Editing an antibody Fv against an XRE family transcriptional regulator

Target, an XRE family transcriptional regulator from Bacilli: MQYKLFALRKEQNMSQSEVASLLGITTKTYGLKERGESPFDSDEMFKLSRLFNRPMDEIFLPRSHRIGDKF

Starting Fv, with heavy (H:) and light (L:) chains each numbered sequentially: VH: QVQLVQSGAEVKKPGSSVKVSCKASGGSFSRYIISWVRQAPGQGLEWMGGIVFLFGDANYAQKFQGRVTITADESTSTAYMELSSLRSEDTAVYYCARPLNPEIAGFFWGQGTLVTVSS VL: DIVMTQSPDSLAVSLGERATINCKSSQSLLDEDEGRDSLAWYQQKPGQPPKLLIYWTSSRLSGVPDRFSGSGSGTDFTLTISSLQAEDVAVYYCQQYYDIPLTFGQGTKVEIK

This is the structural model for those sequences.
Amino acid sequence: MQYKLFALRKEQNMSQSEVASLLGITTKTYGLKERGESPFDSDEMFKLSRLFNRPMDEIFLPRSHRIGDKF
Amino acid sequence: QVQLVQSGAEVKKPGSSVKVSCKASGGSFSRYIISWVRQAPGQGLEWMGGIVFLFGDANYAQKFQGRVTITADESTSTAYMELSSLRSEDTAVYYCARPLNPEIAGFFWGQGTLVTVSS
Amino acid sequence: DIVMTQSPDSLAVSLGERATINCKSSQSLLDEDEGRDSLAWYQQKPGQPPKLLIYWTSSRLSGVPDRFSGSGSGTDFTLTISSLQAEDVAVYYCQQYYDIPLTFGQGTKVEIK
């Protein structure tokens, strides 16, 4: 669940179908991505960043990654 | 209040191109799709395509792919629709349209531009 | 592409009587997050652009008389004019805005009987 994206969309009173149309994808496809069942591609993420005028880390949840690296 | 004002009527010969303008005023337009819809005499409404001002991305109905080009000029709040290789069956009124605001998703329409294609 | 089919193609109704126009989509228009169907109705009089009457299936635009009502869900939708007036003579279109390409019904011409 991309809950930051969901909250921003609801704050703007936008439907899933409206955002899907702006991205050029189907409403069903957008719904899957917003629920976290499918990933957004980089173009979609840049477009959403411009649409909401927010940096990506305020819109999307970072993927958890368990490696020996520091964050 | 949002207003959509289109360029004037045109008479064109077969094989030529036409470019219709649509100036948006009286509201925010950056995140809206500006759509182009045509209506041949006595016929129904046919969506041709649309452009998102914020992204400059256009999407087209398959029927018009390859003949229509939709562009936007953000500095003048104007969208353009260019239809090439005109035929007599392209004679129609061409409308631009967009949603009024996020809650009201249905279209508000420009006044229409009559394009007549005849030899 | 979502195909929108209206019925009837034309309709003659006596003044003050009920007019009913049906619209069917080839797939569901339900926006599950909104809980509303992405469907609009337009009225078009000769020489004029279409005018929005109803959005989200049943939401009447401000200034539209309350004799106009929309109903339905999923794939089956209805526009009702409860008491036809002379100024209601027009062609009516349904339109889906669920997915691009956006598509319209073929129109229903309403006349006075």

Every structure and outcome here reflects a computed view of the interface, not a laboratory measurement.

1. The starting design served as the first template and received R to D at position H:31 and F to Y at position H:55. H:R31 had hydrogen-bonded to target Q12 and lain against M14 and L51, while H:F55 had rested on target L22 and K47. The pair was predicted to be deleterious and was dropped. The model could not place this Fv reliably, so no contacts showed which edit was responsible.

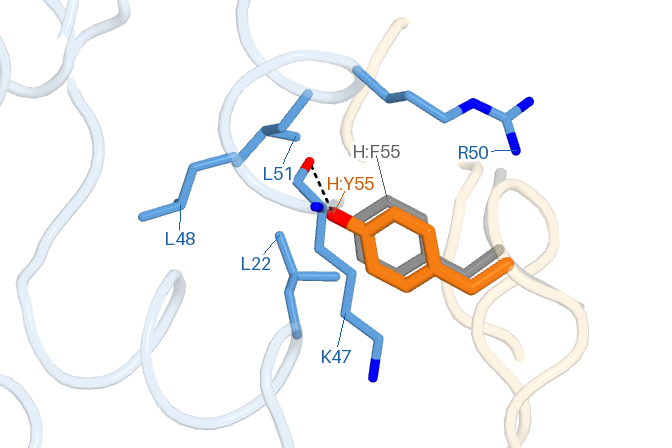
F to Y at position H:55, with the old side chain gray, the new one orange, and target L22, K47, L48, R50 and L51 blue. Each close-up shows one of several predicted models, with close polar atoms joined by dashes; the discussion ignores those that don't recur across predictions.

2. E to Q at position H:103 removed the charge from a CDR-H3 residue that had grazed target N13. The edit was predicted to be neutral, and the template stayed. Glutamine grazed N13 too, while L:I100 gained contact with target G24 and L:E34 lost contact with target S15. The charge seemed to matter little here.

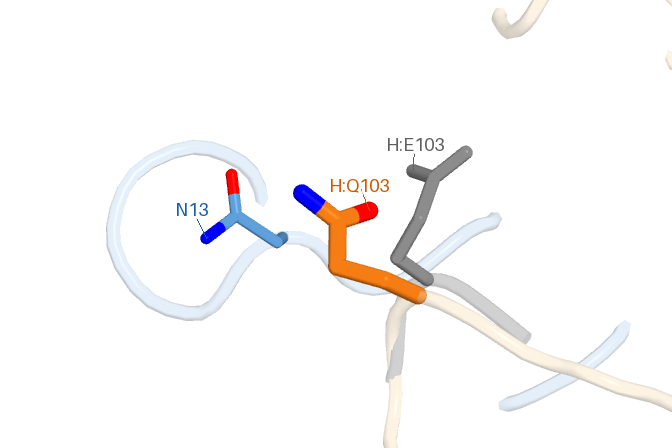
E to Q at position H:103, beside target N13.

3. This variant combined Y to F at position H:32 with I to V at position H:33. H:Y32 had brushed target L22, and H:I33 had packed against target S21 and L22. It scored below the template and was set aside. H:F32 held no stable contact, and H:V33 only just reached L22. Either the missing hydroxyl or the shorter aliphatic side chain may have loosened the fit against this helix.

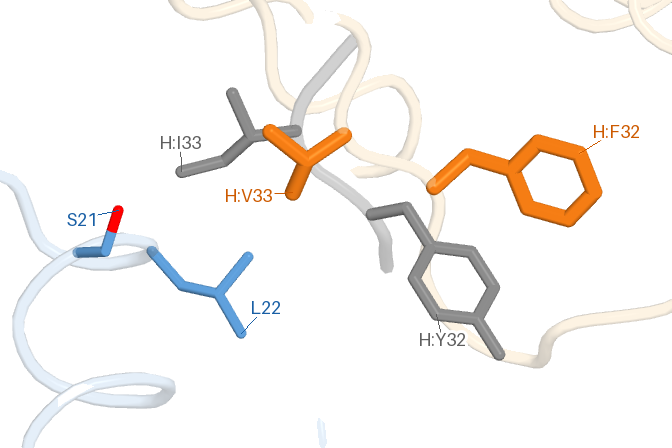
Y to F at position H:32 and I to V at position H:33, with target S21 and L22.

4. R to T at position H:31 came with N to G at position H:59. The arginine had engaged target Q12, M14 and L51, and the asparagine had skimmed target G24. By the model, the variant was less likely to bind, and it was not kept. Threonine retained only the L51 contact, and glycine had no lasting one. Losing arginine's reach to Q12 was a plausible cause, though glycine could also have made CDR-H2 too flexible.

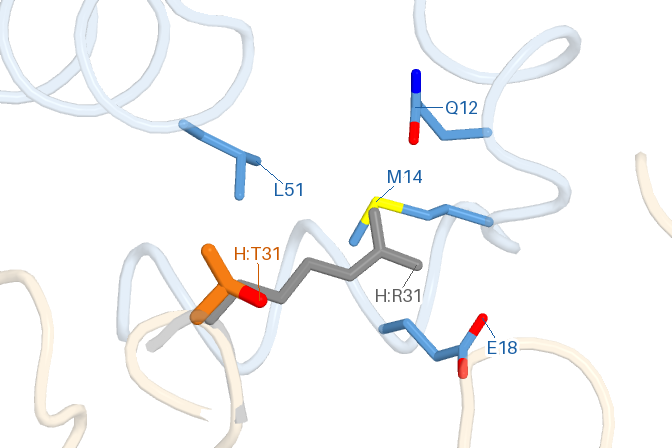
R to T at position H:31, with target Q12, M14, E18 and L51.

5. D to S at position H:57 was paired with S to V at position L:38. H:D57 had formed a salt bridge with target K47, and L:S38 had lightly touched target S17. The variant was predicted to improve binding and became the template. Both new residues met those partners only faintly, L:I100 gained packing against target G24, and H:R31 lost it against target M14. The salt bridge was apparently dispensable, as exposed ion pairs often are, but the contacts did not clearly explain the gain.

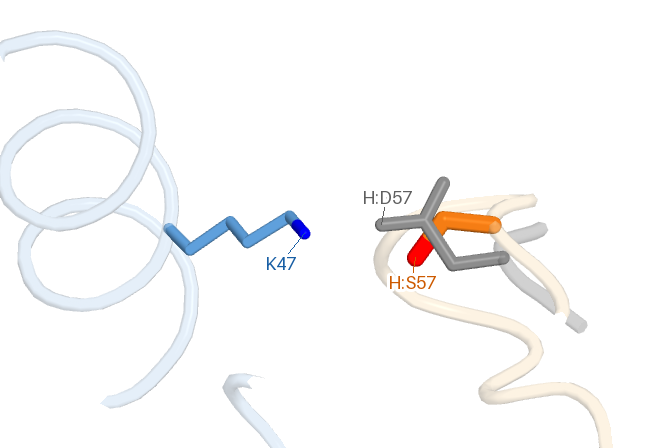
D to S at position H:57, beside target K47.

6. I to L at position H:33 reshaped the side chain that had sat against target S21 and L22. The variant scored above the template and replaced it. Leucine merely brushed L22, so added contact was not the explanation. Unlike isoleucine and valine, leucine does not branch at its beta carbon, which may have suited the loop better.

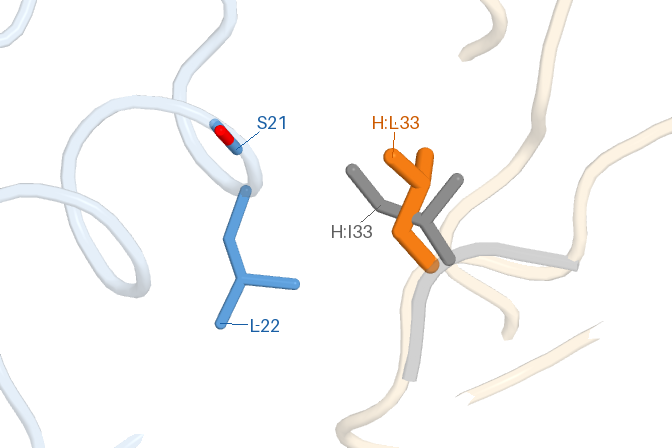
I to L at position H:33, with target S21 and L22.

7. V to Y at position H:52 put an aromatic ring where valine had packed against target L22. The edit was predicted to impair binding severely and was discarded. Tyrosine reached both L22 and target L51. Despite the wider contact, its bulk or its hydroxyl probably fitted poorly in a snug nonpolar site.

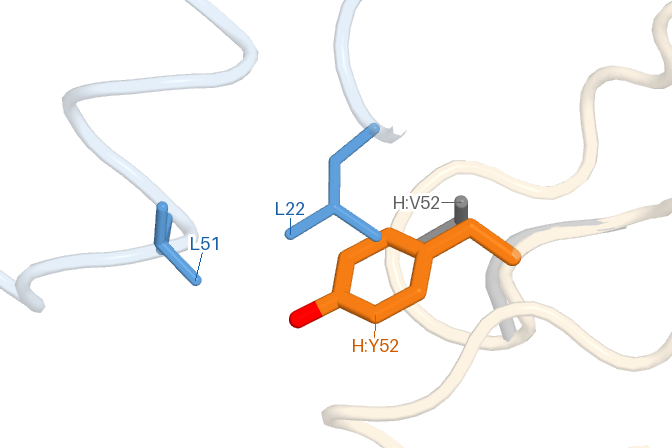
V to Y at position H:52, with target L22 and L51.

8. This variant carried P to R at position H:102 and D to Y at position L:31. The proline had skirted target Q12, N13, M14 and E18. The aspartate had hydrogen-bonded to the backbone of target Q16 and S17 and to the S17 side chain. The variant scored far below the template, which stood. H:R102 leaned on target M14, while L:Y31 lay over target S15 and Q16 and bonded to R9 and the Q16 backbone. The backbones of L:Y97 and L:Y98 gained bonds to target S17, and L:E34 lost target S15. The new bonds may not have made up for a compact carboxylate at the start of a helix, though losing proline's rigidity could also have hurt.

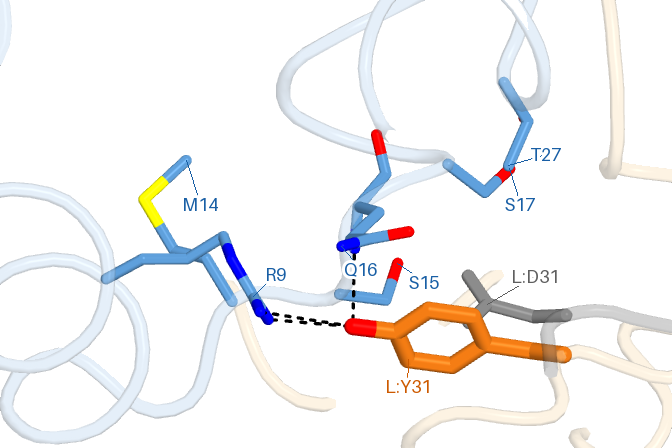
D to Y at position L:31, with target R9, M14, S15, Q16, S17 and T27.

9. D to Y at position L:31 was next combined with D to N at position L:33. L:D31 had bonded to target Q16 and S17. L:D33 had formed salt bridges with target R9 and K10, rested on Q16 and sat near the like-charged E34. The pair was predicted to be strongly deleterious and was dropped. No dependable binding geometry emerged. Removing both carboxylates may have unmoored CDR-L1, but their separate roles were untested.

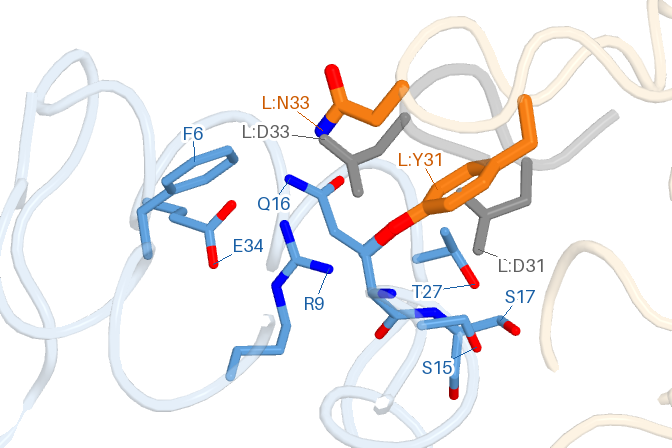
D to Y at position L:31 and D to N at position L:33, with target residues including R9, Q16, S17 and E34.

10. E to D at position H:103 accompanied V to I at position L:38. In this template, H:E103 had packed against target N13 and hydrogen-bonded to it, and L:V38 had grazed target S17. The model rated the variant less likely to bind, so the template stayed. Aspartate only skimmed target N13 and E18, as isoleucine did S15 and S17. The backbones of L:Y97 and L:Y98 gained bonds to target S17, while L:D31 lost its bond to that side chain. The shorter acid may have lacked reach, or isoleucine may have nudged CDR-L1.

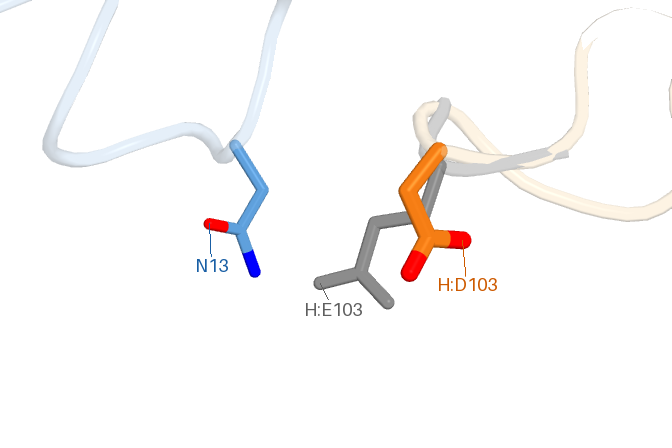
E to D at position H:103, beside target N13.

11. S to T at position H:57 was joined by D to N at position L:37. The serine had brushed target K47, and the aspartate had held no stable target contact. The variant scored about level with the template and was not adopted. Contacts were unchanged, suggesting that these peripheral sites tolerated conservative edits.

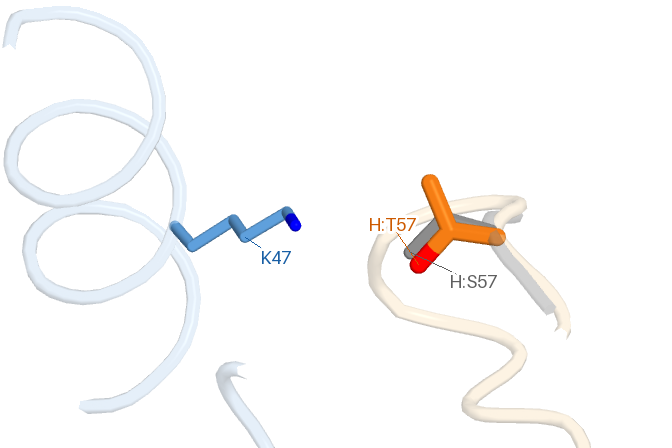
S to T at position H:57, beside target K47.

12. F to D at position H:55 replaced a ring that had nestled against target L22, K47 and L51. By the model, the variant was far less likely to bind, and it was discarded. Aspartate touched only K47, without a salt bridge, although H:L54 picked up target L51. A small charged group was probably a poor cover for the two leucines.

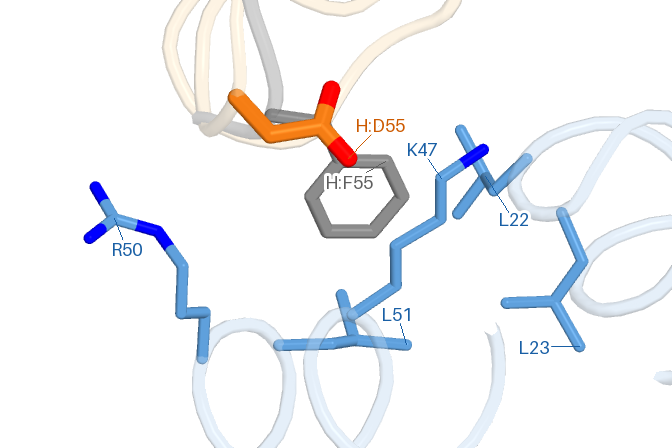
F to D at position H:55, with target L22, L23, K47, R50 and L51.

13. CDR-L3 received D to N at position L:99 and L to F at position L:102. L:D99 had rested on target T26 and hydrogen-bonded to the backbone and side chain of T27, whereas L:L102 had lacked a consistent target contact. The pair was predicted to be beneficial and entered the template. Asparagine preserved the aspartate's contacts, and both L:F102 and L:I100 now packed against target S21. The larger ring may have filled a gap, but removing the charge could have contributed too.

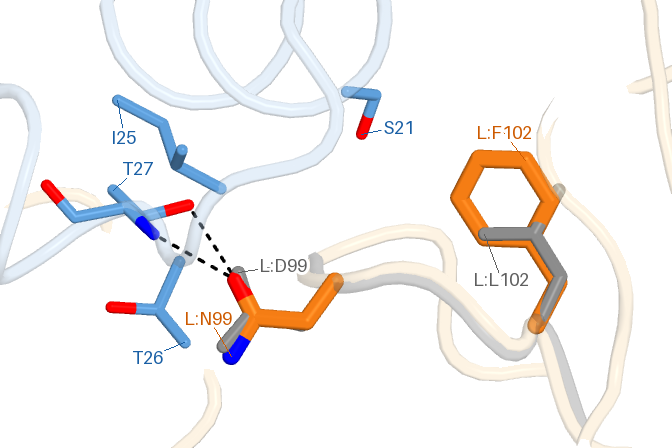
D to N at position L:99 and L to F at position L:102, with target S21, I25, T26 and T27.

14. I to L at position H:34 altered a residue with no persistent target contact. The edit was predicted to be neutral and was not carried forward. Leucine also stayed off the target. L:I100 lost its packing against target S21, which suggested that this contact mattered little on its own.

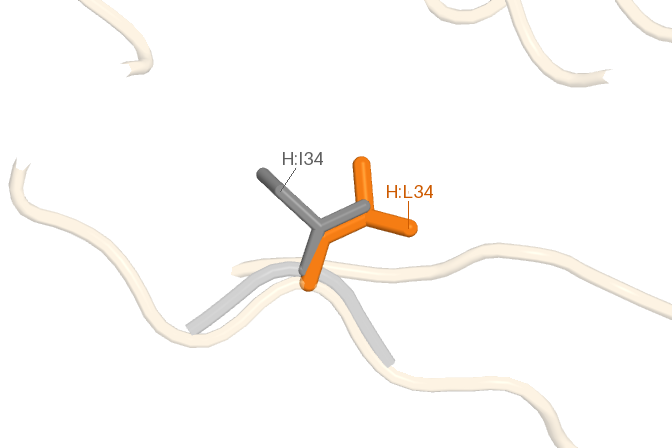
I to L at position H:34, with no target residue near enough to draw.

15. R to I at position H:31 came with V to S at position H:52. H:R31 had bonded to target Q12 and lain against L51, and H:V52 had covered target L22. The variant scored far below the template and was dropped. Isoleucine kept L51 but lost the Q12 bond, and serine scarcely reached L22. Elsewhere, H:L54 met target L51, H:P102 met target M14, and L:E34 formed a salt bridge with target K10. These gains apparently could not offset the lost hydrogen bond, the lost nonpolar packing, or both.

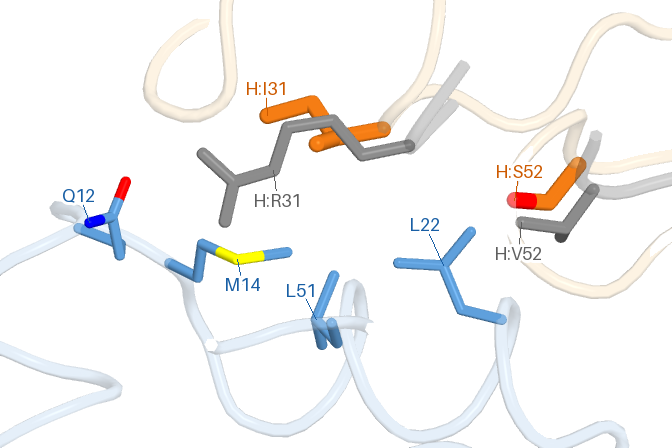
R to I at position H:31 and V to S at position H:52, with target Q12, M14, L22 and L51.

The best design was variant 13, which scored far above the start and carried the new residues H:L33, H:S57, L:V38, L:N99 and L:F102: VH: QVQLVQSGAEVKKPGSSVKVSCKASGGSFSRYLISWVRQAPGQGLEWMGGIVFLFGSANYAQKFQGRVTITADESTSTAYMELSSLRSEDTAVYYCARPLNPEIAGFFWGQGTLVTVSS VL: DIVMTQSPDSLAVSLGERATINCKSSQSLLDEDEGRDVLAWYQQKPGQPPKLLIYWTSSRLSGVPDRFSGSGSGTDFTLTISSLQAEDVAVYYCQQYYNIPFTFGQGTKVEIK

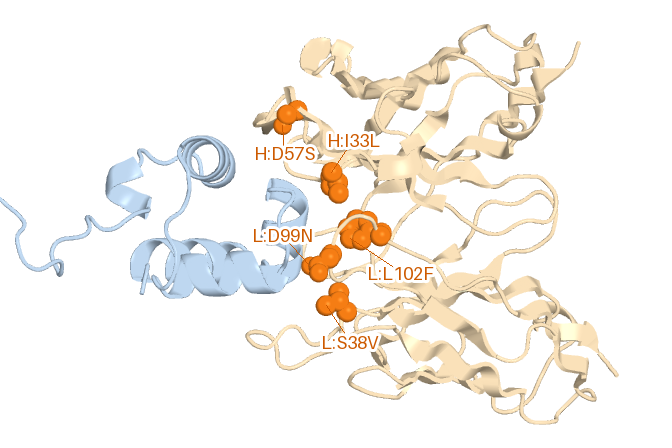
The final complex, with the target pale blue, the binder pale orange and side chains that differ from the start as orange spheres.

The predictions favored well-fitted nonpolar cover for target L22 and L51, from an aromatic ring at H:55 and a compact valine at H:52, with leucine preferred nearby at H:33. Polar contacts flanked this patch: the long H:R31 reached target Q12, and the H:L54 backbone bonded to target R50.

On the light chain, the favored design kept aspartates at L:31 for target S17 and at L:33 for target R9 and K10. It held target T27 through L:Y98 and the small polar L:N99, and covered target S21 with L:I100 and L:F102. Support for these light-chain choices and for H:R31 came only from paired edits or modelled contacts.

The predictions argued against an acid at H:55 and a bulky ring at H:52 and, less certainly, against serine at H:52, tyrosine at L:31 and replacing H:R31. They rewarded suitable size and polarity more reliably than additional contacts.